Interviewer: This site on bacterial endonuclease V mixes greasy side chains with lysines and arginines, so a binder has to cover hydrocarbon without stranding charge. Our binder is a nanobody, and numbering runs sequentially along each chain, with no antibody scheme.

The target is: MITKASIPDICWPQNAREAIAIQEKLRGEVRIYDDFAKIEYIAGIDCSYDIKNNLSFAVIVIMKMDELTPIDIVRAELPTHFPYVPGLLSFREIPVILAAFNQLQVKPDLLMVDGHGIAHPRRLGIAAHLGVLLDIPSIGVAKSKLTGQYREPNLTKGSRNELTDKGIKIGTVLRPKDKVKPLFISPGHRIGQEKAVDLVFQCLTKYRLPEPTRIADKISKIKPVAKVL

The starting nanobody is: QVKLQESGGGLVQPGESLTLSCAVSVRLSTIDLVGWYRQAPGKQREMVASIFKNGLTVYLDSVKGRFTVSRDNTKNTVKLQMNSLKPEDTAIYYCNADYIDEDDGDEYWGQGTQVTVSS

Predicted structure:
């Protein structure tokens, strides 16, 4: 296990009020401009839950950027210690993500997280939160909108429109594949809006999700017994 | 559509071995990720072992060193060699394949094969 990040003792919030206070404090450390060298290894990050057993799971997939090939995959599981509250998802997910992160043999140059970056009520979605904690450039790639307004992009792959909140661009709504639901892309930390979208687009193949988060999503999923009807 | 058919399950004693096989109805070489999940009574289905087209494998921690996943693109089969079986390995085992040309959520699953390790 190789990690350069020294994770300080983290005082996890006990309720939503404390969690929001942490978000308001940390949002001032987020940097939305390109601040990185070469992106050689990208981490795709996704979480899943076993609600009945109160367990959270994280998967991190390390991919070589130039080939979009996985070179390492790590998993972790922890009891879930924070309730589900919209806008506070990172407090459920980050502990188990950090447990997985500590298993990595290769430090990623960029995090691509299933969830939001600054496209969040307090501009601290999970990608931004995690990026600040680890001090690694990060991008949020979400399947649905959390906040803000947009016009539906055209149905052709690559079509895009701004995601705005109170007149400020907070992300990009991207058509990742012809005629499928769009993705909601926002920078998390140490990356600007345009570069974040470019990197996500470079990671698209024939699927809706970019390869790093698509593979993490596939490995992380816990499914109920095959549906009947 | 992709069809997956598991075989090889059964009743065994602790410490014994089984080999599960999954027949895939499309060219396995076109599937990026394939593997095995299991579900014990009252529990959620969990990933046991997966194998990528490039040969990279991922295992559930509790089966590492005991289970081996492999793919044979010539025979269009995925196998799970299960050694040193324990009662906690008792579950229905499902073959799963990556969603080729799919939107964000559809997966291909087999019907499952029961593995029972007596206590």
């Amino acid at each position: 296990m190789i990690t350069k990040a020294s994770i300080p003792d983290i005082c996890w919030p006990q309720n939503a009020r404390e969690a929001i206070a942490i978000q308001e404090k940390l949002r001032g450390e987020v940097r939305i401009y390109d601040d990185f060298a070469k992106i050689e290894y990208i981490a795709g990050i996704d979480c899943s839950y076993d609600i009945k057993n109160n367990l959270s799971f994280a998967v991190i997939v390390i991919m070589k950027m130039d080939e979009l090939t996985p070179i390492d995959i790590v998993r972790a599981e922890l009891p879930t210690h924070f309730p589900y509250v919209p806008g506070l998802l990172s407090f459920r997910e980050i502990p188990v993500i950090l447990a997985a992160f500590n298993q990595l043999q290769v430090k990623p140059d960029l995090l691509m997280v299933d969830g939001h970056g600054i496209a969040h009520p307090r501009r601290l979605g999970i990608a931004a939160h995690l990026g600040v904690l680890l001090d690694i450039p990060s991008i949020g790639v979400a399947k649905s909108k959390l906040t803000g307004q947009y016009r539906e992009p055209n149905l052709t792959k690559g079509s895009r429109n701004e995601l705005t909140d109170k007149g400020i661009k907070i992300g990009t709504v991207l058509r990742p594949k012809d005629k499928v639901k769009p993705l909601f892309i926002s920078p998390g930390h140490r990356i600007g809006q345009e570069k974040a979208v470019d990197l996500v687009f470079q990671c698209l193949t024939k699927y809706r999700l970019p390869e790093p988060t698509r593979i993490a999503d596939k490995i992380s999923k816990i499914k109920p017994v095959a549906k009947v009807l | 559509q992709v069809k997956l058919q598991e075989s090889g399950g059964g009743l065994v004693q602790p410490g014994e071995s089984l080999t599960l096989s999954c027949a895939v109805s499309v060219r396995l070489s076109t599937i990026d990720l394939v593997g095995w999940y299991r579900q014990a009574p009252g529990k959620q289905r969990e990933m046991v072992a997966s194998i990528f087209k490039n040969g990279l494998t991922v295992y559930l921690d509790s089966v590492k060193g005991r289970f081996t996943v492999s793919r044979d693109n010539t025979k269009n089969t995925v196998k799970l060699q299960m050694n040193s079986l324990k009662p906690e390995d008792t579950a229905i085992y499902y073959c799963n394949a990556d969603y080729i040309d799919e939107d964000d959520g559809d997966e291909y699953w087999g019907q499952g094969t029961q593995v029972t390790v007596s206590s």

How do they meet?

Designer: The nanobody's CDR2 lies against a target strand around Pro70 and Ile73. CDR1 and CDR3 meet a helix bearing Arg214 and Lys218, and also reach the loop around Tyr207. Every structure and verdict here comes from computation, with no affinity measured. Each mutant is compared with the incumbent, the best design so far.

Interviewer: What does L56W/D98K do?

Designer: It is predicted to bind far worse, with no reliable pose. In the incumbent, CDR2's Leu56 rests on the target's Pro70, Ile71 and Ile73, while CDR3's Asp98 forms a salt bridge with the target's Arg214. Lysine there would face a like charge, and tryptophan may crowd the strand, but either could be responsible.

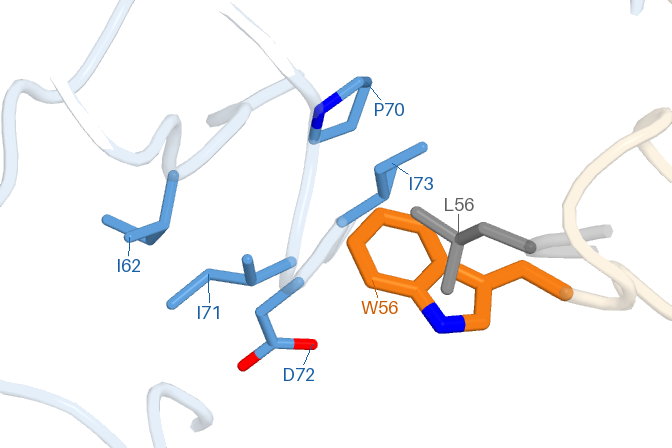
L56W is shown near the target's Pro70, Ile71, Asp72 and Ile73, with the old side chain gray, the new one orange and target residues blue. Here and below, any dashes link polar atoms that lie close in one sampled model; the text goes by what most predictions agree on, which may be fewer bonds.

Interviewer: And F52Q/Y99W?

Designer: Much weaker binding is predicted, again without a trustworthy pose. Phe52 in CDR2 covers the target's Pro70, Ile73 and Ile215, a nonpolar patch that probably suits glutamine poorly. Tyr99 in CDR3 leans on the target's Lys218, and enlarging that ring may also cost something.

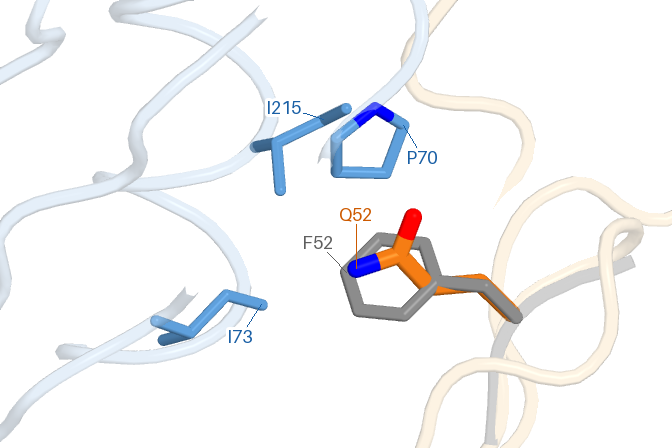
F52Q is laid onto the earlier pose beside the target's Pro70, Ile73 and Ile215.

Interviewer: How does S50E/I100S fare?

Designer: This mutant is predicted to bind worse. CDR2 position 50 only grazes the target's Ile219, as serine or glutamate. In CDR3, Ile100 brushes the target's Tyr207, whereas Ser100 hydrogen-bonds through its backbone to Lys206 and Tyr207. Placing a charge near an isoleucine might outweigh that gain.

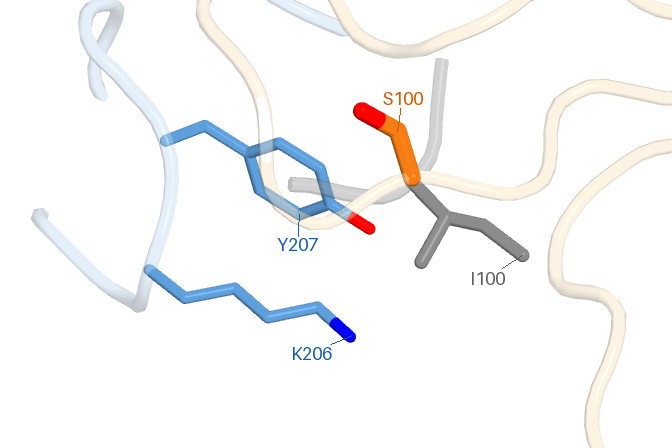
I100S is shown with the target's Lys206 and Tyr207.

Interviewer: What about D103G?

Designer: Predicted binding is about the same, so the incumbent stays. Asp103 in CDR3 hardly reaches the target's Val180, and glycine hardly reaches its Lys177. The side chain seems to contribute little.

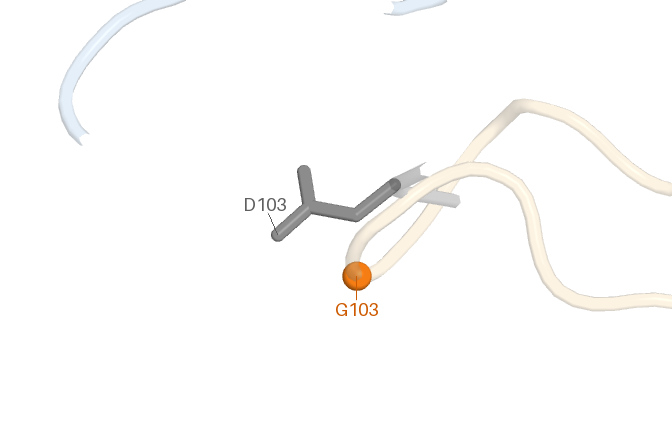
D103G is shown with the old binder laid onto the new pose and no target residue near enough to draw.

Interviewer: What happens with L33V/S50L?

Designer: The pair is predicted to bind better and becomes the incumbent. In CDR1, Leu33 touches the target's Lys218 and Ile219, while the smaller valine keeps only Lys218. Leu50 now presses against that lysine too, plausibly along its hydrocarbon stem. The pose shifts: the binder's Tyr59 gains a backbone hydrogen bond to the target's Arg75, and its Glu107 loses a salt bridge to Lys223. This mutant cannot divide the credit between its changes.

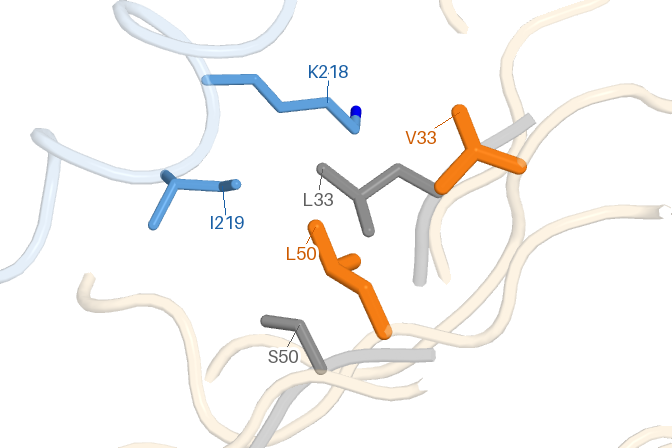
L33V and S50L are shown with the target's Lys218 and Ile219.

Interviewer: And G105A?

Designer: It is predicted to bind more tightly, and alanine is kept. Gly105 in CDR3 scarcely meets the target's Lys206 and Tyr207, but alanine nestles against both. The binder's Asp101 and Asp106 also gain backbone hydrogen bonds to Lys206 and Tyr207, respectively. The methyl probably fills a small gap and steadies the loop.

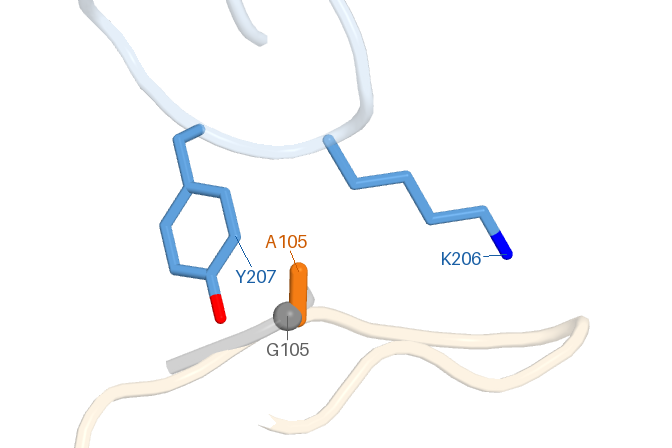
G105A is shown beside the target's Lys206 and Tyr207.

Interviewer: What does Y59R/A105G give?

Designer: Far weaker predicted binding. CDR2 position 59 loses its backbone hydrogen bond to the target's Arg75, perhaps because the arginines repel. Glycine gives up alanine's snug fit against the target loop, and the binder's Asp106 loses its bond to Tyr207. Undoing the alanine likely explains part of the drop.

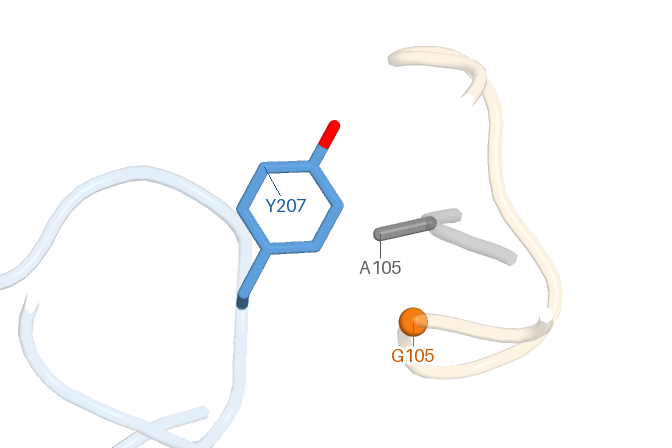
A105G is shown near the target's Tyr207, with the old binder laid onto the new pose.

Interviewer: How about I100Q?

Designer: The prediction is that it binds worse. In the incumbent, Ile100 lies across the target's Thr205, Lys206 and Tyr207. Glutamine keeps Lys206 and Tyr207 but leaves Thr205, and the binder's Tyr99 loses its backbone hydrogen bond to Tyr207. In this setting, the amide apparently gains nothing to repay the lost contact.

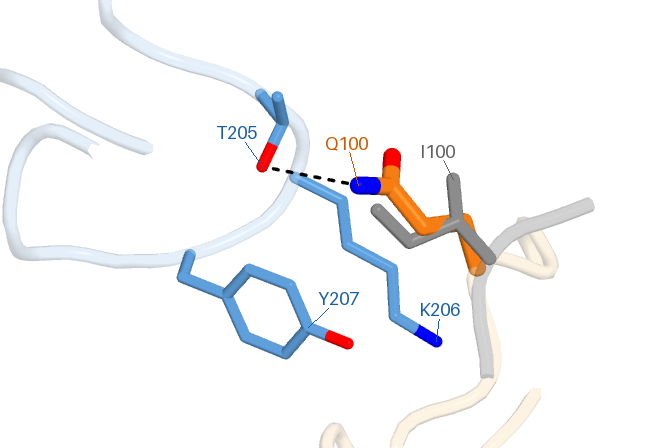
I100Q is shown with the target's Thr205, Lys206 and Tyr207.

Interviewer: And L50V/E102N?

Designer: Together they are predicted to bind far more weakly. Valine, shorter than leucine, loses the target's Lys218 and only skims Ile219. In CDR3, Glu102 has a backbone hydrogen bond to the target's Lys206 that asparagine does not keep, and the binder's Ile100 slips off that lysine as well. Both helix and loop contacts suffer, so I cannot blame one change.

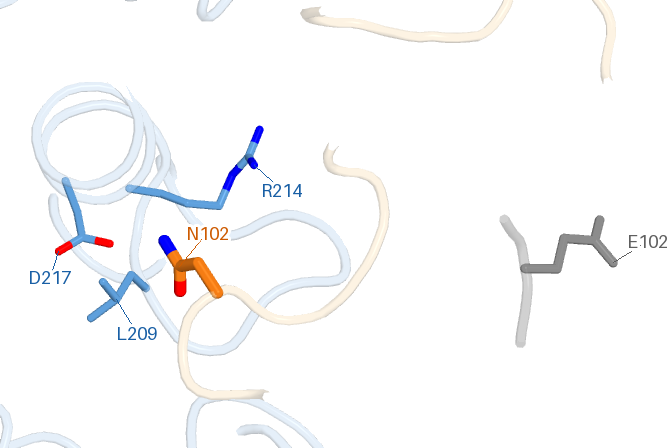
E102N is shown with the target's Leu209, Arg214 and Asp217, the old binder laid onto the new pose.

Interviewer: What does D103G do in the present incumbent?

Designer: Predicted binding is again essentially unchanged, and the change is not kept. Either residue only brushes the target's Lys206. The binder's Asp104 gains a salt bridge to the target's Lys177, and Ala105 a backbone hydrogen bond to it, without evident benefit.

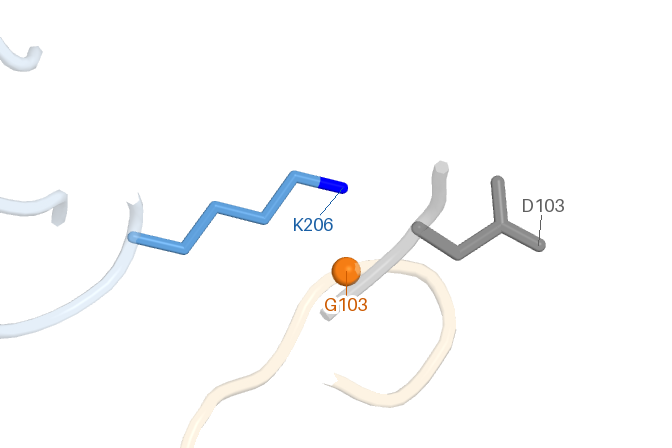
D103G is shown near the target's Lys206.

Interviewer: And D106G?

Designer: This one is predicted to bind better and takes over as incumbent. CDR3 position 106 bonds to the target's Tyr207 through its backbone, which glycine still does. The binder's Asp104 gains the Lys177 salt bridge, but that also appears with D103G, so the contacts don't fully explain the gain. Glycine may let the loop settle with less strain.

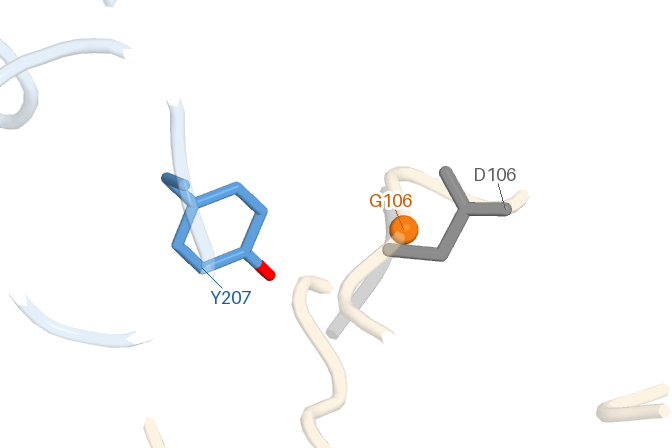
D106G is shown beside the target's Tyr207.

Interviewer: What about A105Q/G106I?

Designer: It is predicted to bind much worse. Gln105 makes no lasting contact where alanine fits against the target's Lys206 and Tyr207. Ile106 touches Tyr207 but lacks glycine's backbone bond, and the binder's Tyr99, Asp101 and Glu102 lose their backbone bonds to that loop. I infer that this stretch tolerates added bulk poorly at one or both positions.

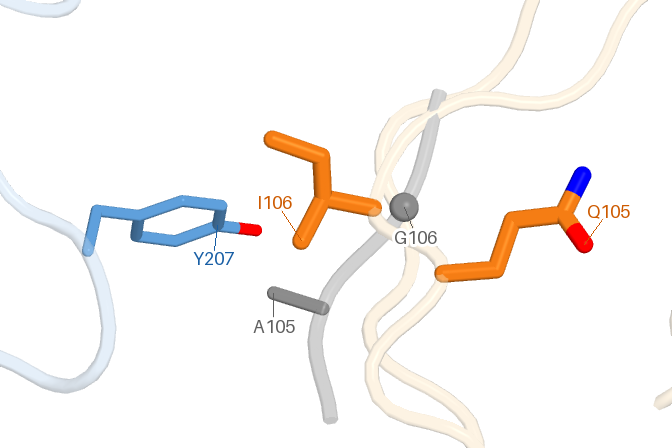
A105Q and G106I are shown near the target's Tyr207, with the old binder laid onto the new pose.

Interviewer: How does Y59E/D104L compare?

Designer: Weaker binding is predicted. Glu59 keeps tyrosine's backbone hydrogen bond to the target's Arg75. In CDR3, leucine cannot replace Asp104's salt bridge to the target's Lys177 and finds no steady partner. The binder's Ile100, Asp101 and Ala105 also lose contacts with the target loop. That points toward position 104, without isolating it.

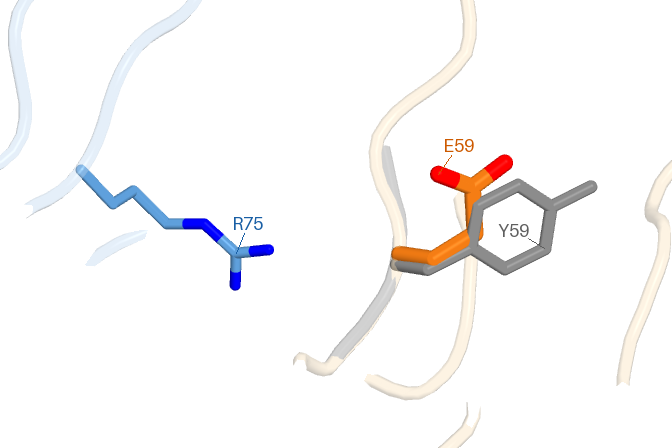
Y59E is shown with the target's Arg75.

Interviewer: And Y99D?

Designer: The mutant is predicted to bind far worse. Aspartate keeps Tyr99's backbone hydrogen bond to the target's Tyr207, but contacts fail elsewhere: the binder's Leu50 leaves Lys218, Val58 leaves Ile219, and Ile100 leaves Lys206. The ring may support the surrounding interface, or another acid may be unwelcome in an already acidic CDR3.

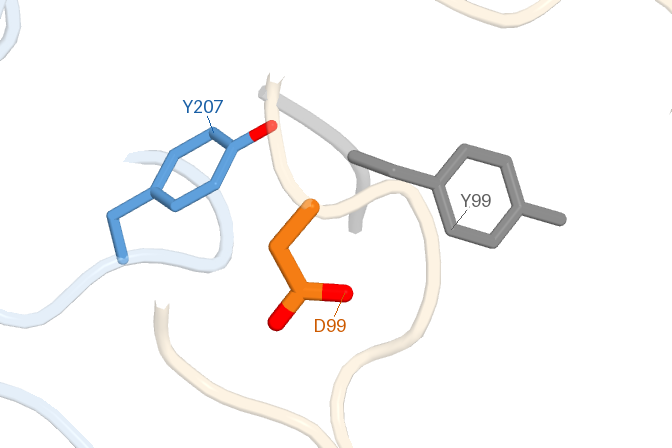
Y99D is shown near the target's Tyr207, with the old binder laid onto the new pose.

Interviewer: What does L56Y/I100Q do?

Designer: It is predicted to bind more tightly, and both changes enter the incumbent. Tyr56 keeps leucine's contacts with the target's Pro70, Ile71 and Ile73, adds Asp72, and hydrogen-bonds to the Ile73 backbone. Gln100 still lies against the target's Lys206 and Tyr207, and now hydrogen-bonds to Thr205 and the Lys206 backbone. The binder's Gly106 loses its bond to Tyr207. Since I100Q alone fares worse in an earlier incumbent, tyrosine may carry the gain, or glutamine may suit the loop now that it contains Gly106.

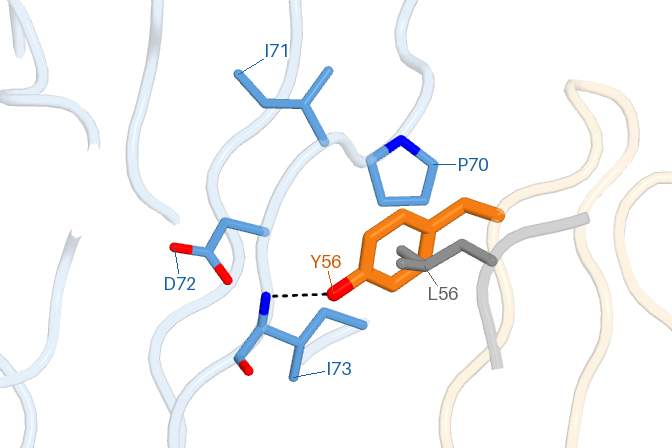
L56Y is shown with the target's Pro70, Ile71, Asp72 and Ile73.

Interviewer: And L50S?

Designer: It is predicted to bind worse, so leucine stays. Leu50 rests against the target's Lys218, while serine holds no steady contact. The binder's Val58 and Gly106 regain contacts with Ile219 and Tyr207, but its Asp32 loses a hydrogen bond to Tyr207. This single change supports the idea that leucine's nonpolar reach matters.

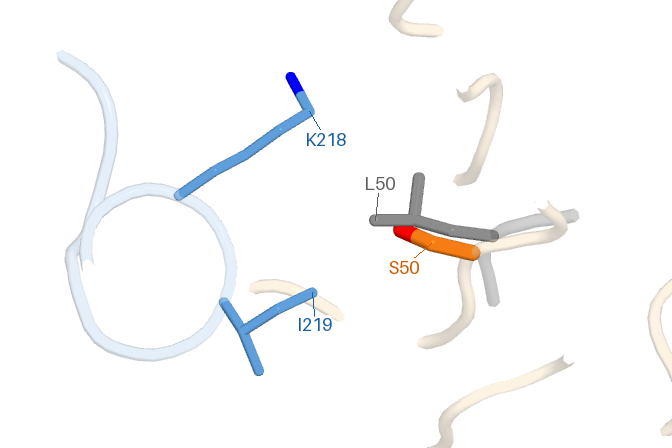
L50S is shown with the target's Lys218 and Ile219.

Interviewer: Where does that leave the design?

Designer: The overall best carries L33V/S50L/L56Y/I100Q/G105A/D106G. It is predicted to bind far better than the start, with a confidently modelled interface.

Its sequence is: QVKLQESGGGLVQPGESLTLSCAVSVRLSTIDVVGWYRQAPGKQREMVALIFKNGYTVYLDSVKGRFTVSRDNTKNTVKLQMNSLKPEDTAIYYCNADYQDEDDAGEYWGQGTQVTVSS

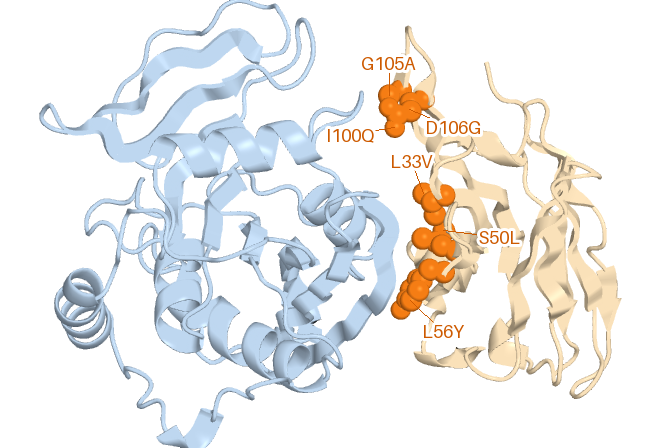
The whole final complex is shown with the target pale blue, the binder pale orange and the side chains that differ from the start as orange spheres.

Interviewer: What does this target want from a binder?

Designer: The predictions favor nonpolar cover on the strand around the target's Pro70 and Ile73, supplied by the binder's Phe52, Tyr56 and Val58, with tyrosine also bonding to the strand's backbone. At the helix, they favor surrounding the target's Lys218 with both hydrocarbon and polar partners: Val33 and Leu50 lie against it, Asn96 hydrogen-bonds to it, and Asp98 and Glu107 pair with its charge. Asp98 also bridges to the target's Arg214.

At the target's Lys206 and Tyr207, they favor a close-fitting CDR3, with tyrosine at 99, alanine at 105 and glycine at 106. Glutamine at 100 depends on context, and position 103 seems indifferent to losing its side chain.

They argue against shortening Leu50 or putting aspartate at 99. Less certainly, since the evidence comes from paired changes, they disfavor a polar residue at 52, bulk at 105 and 106, and positive charges facing the target's arginines.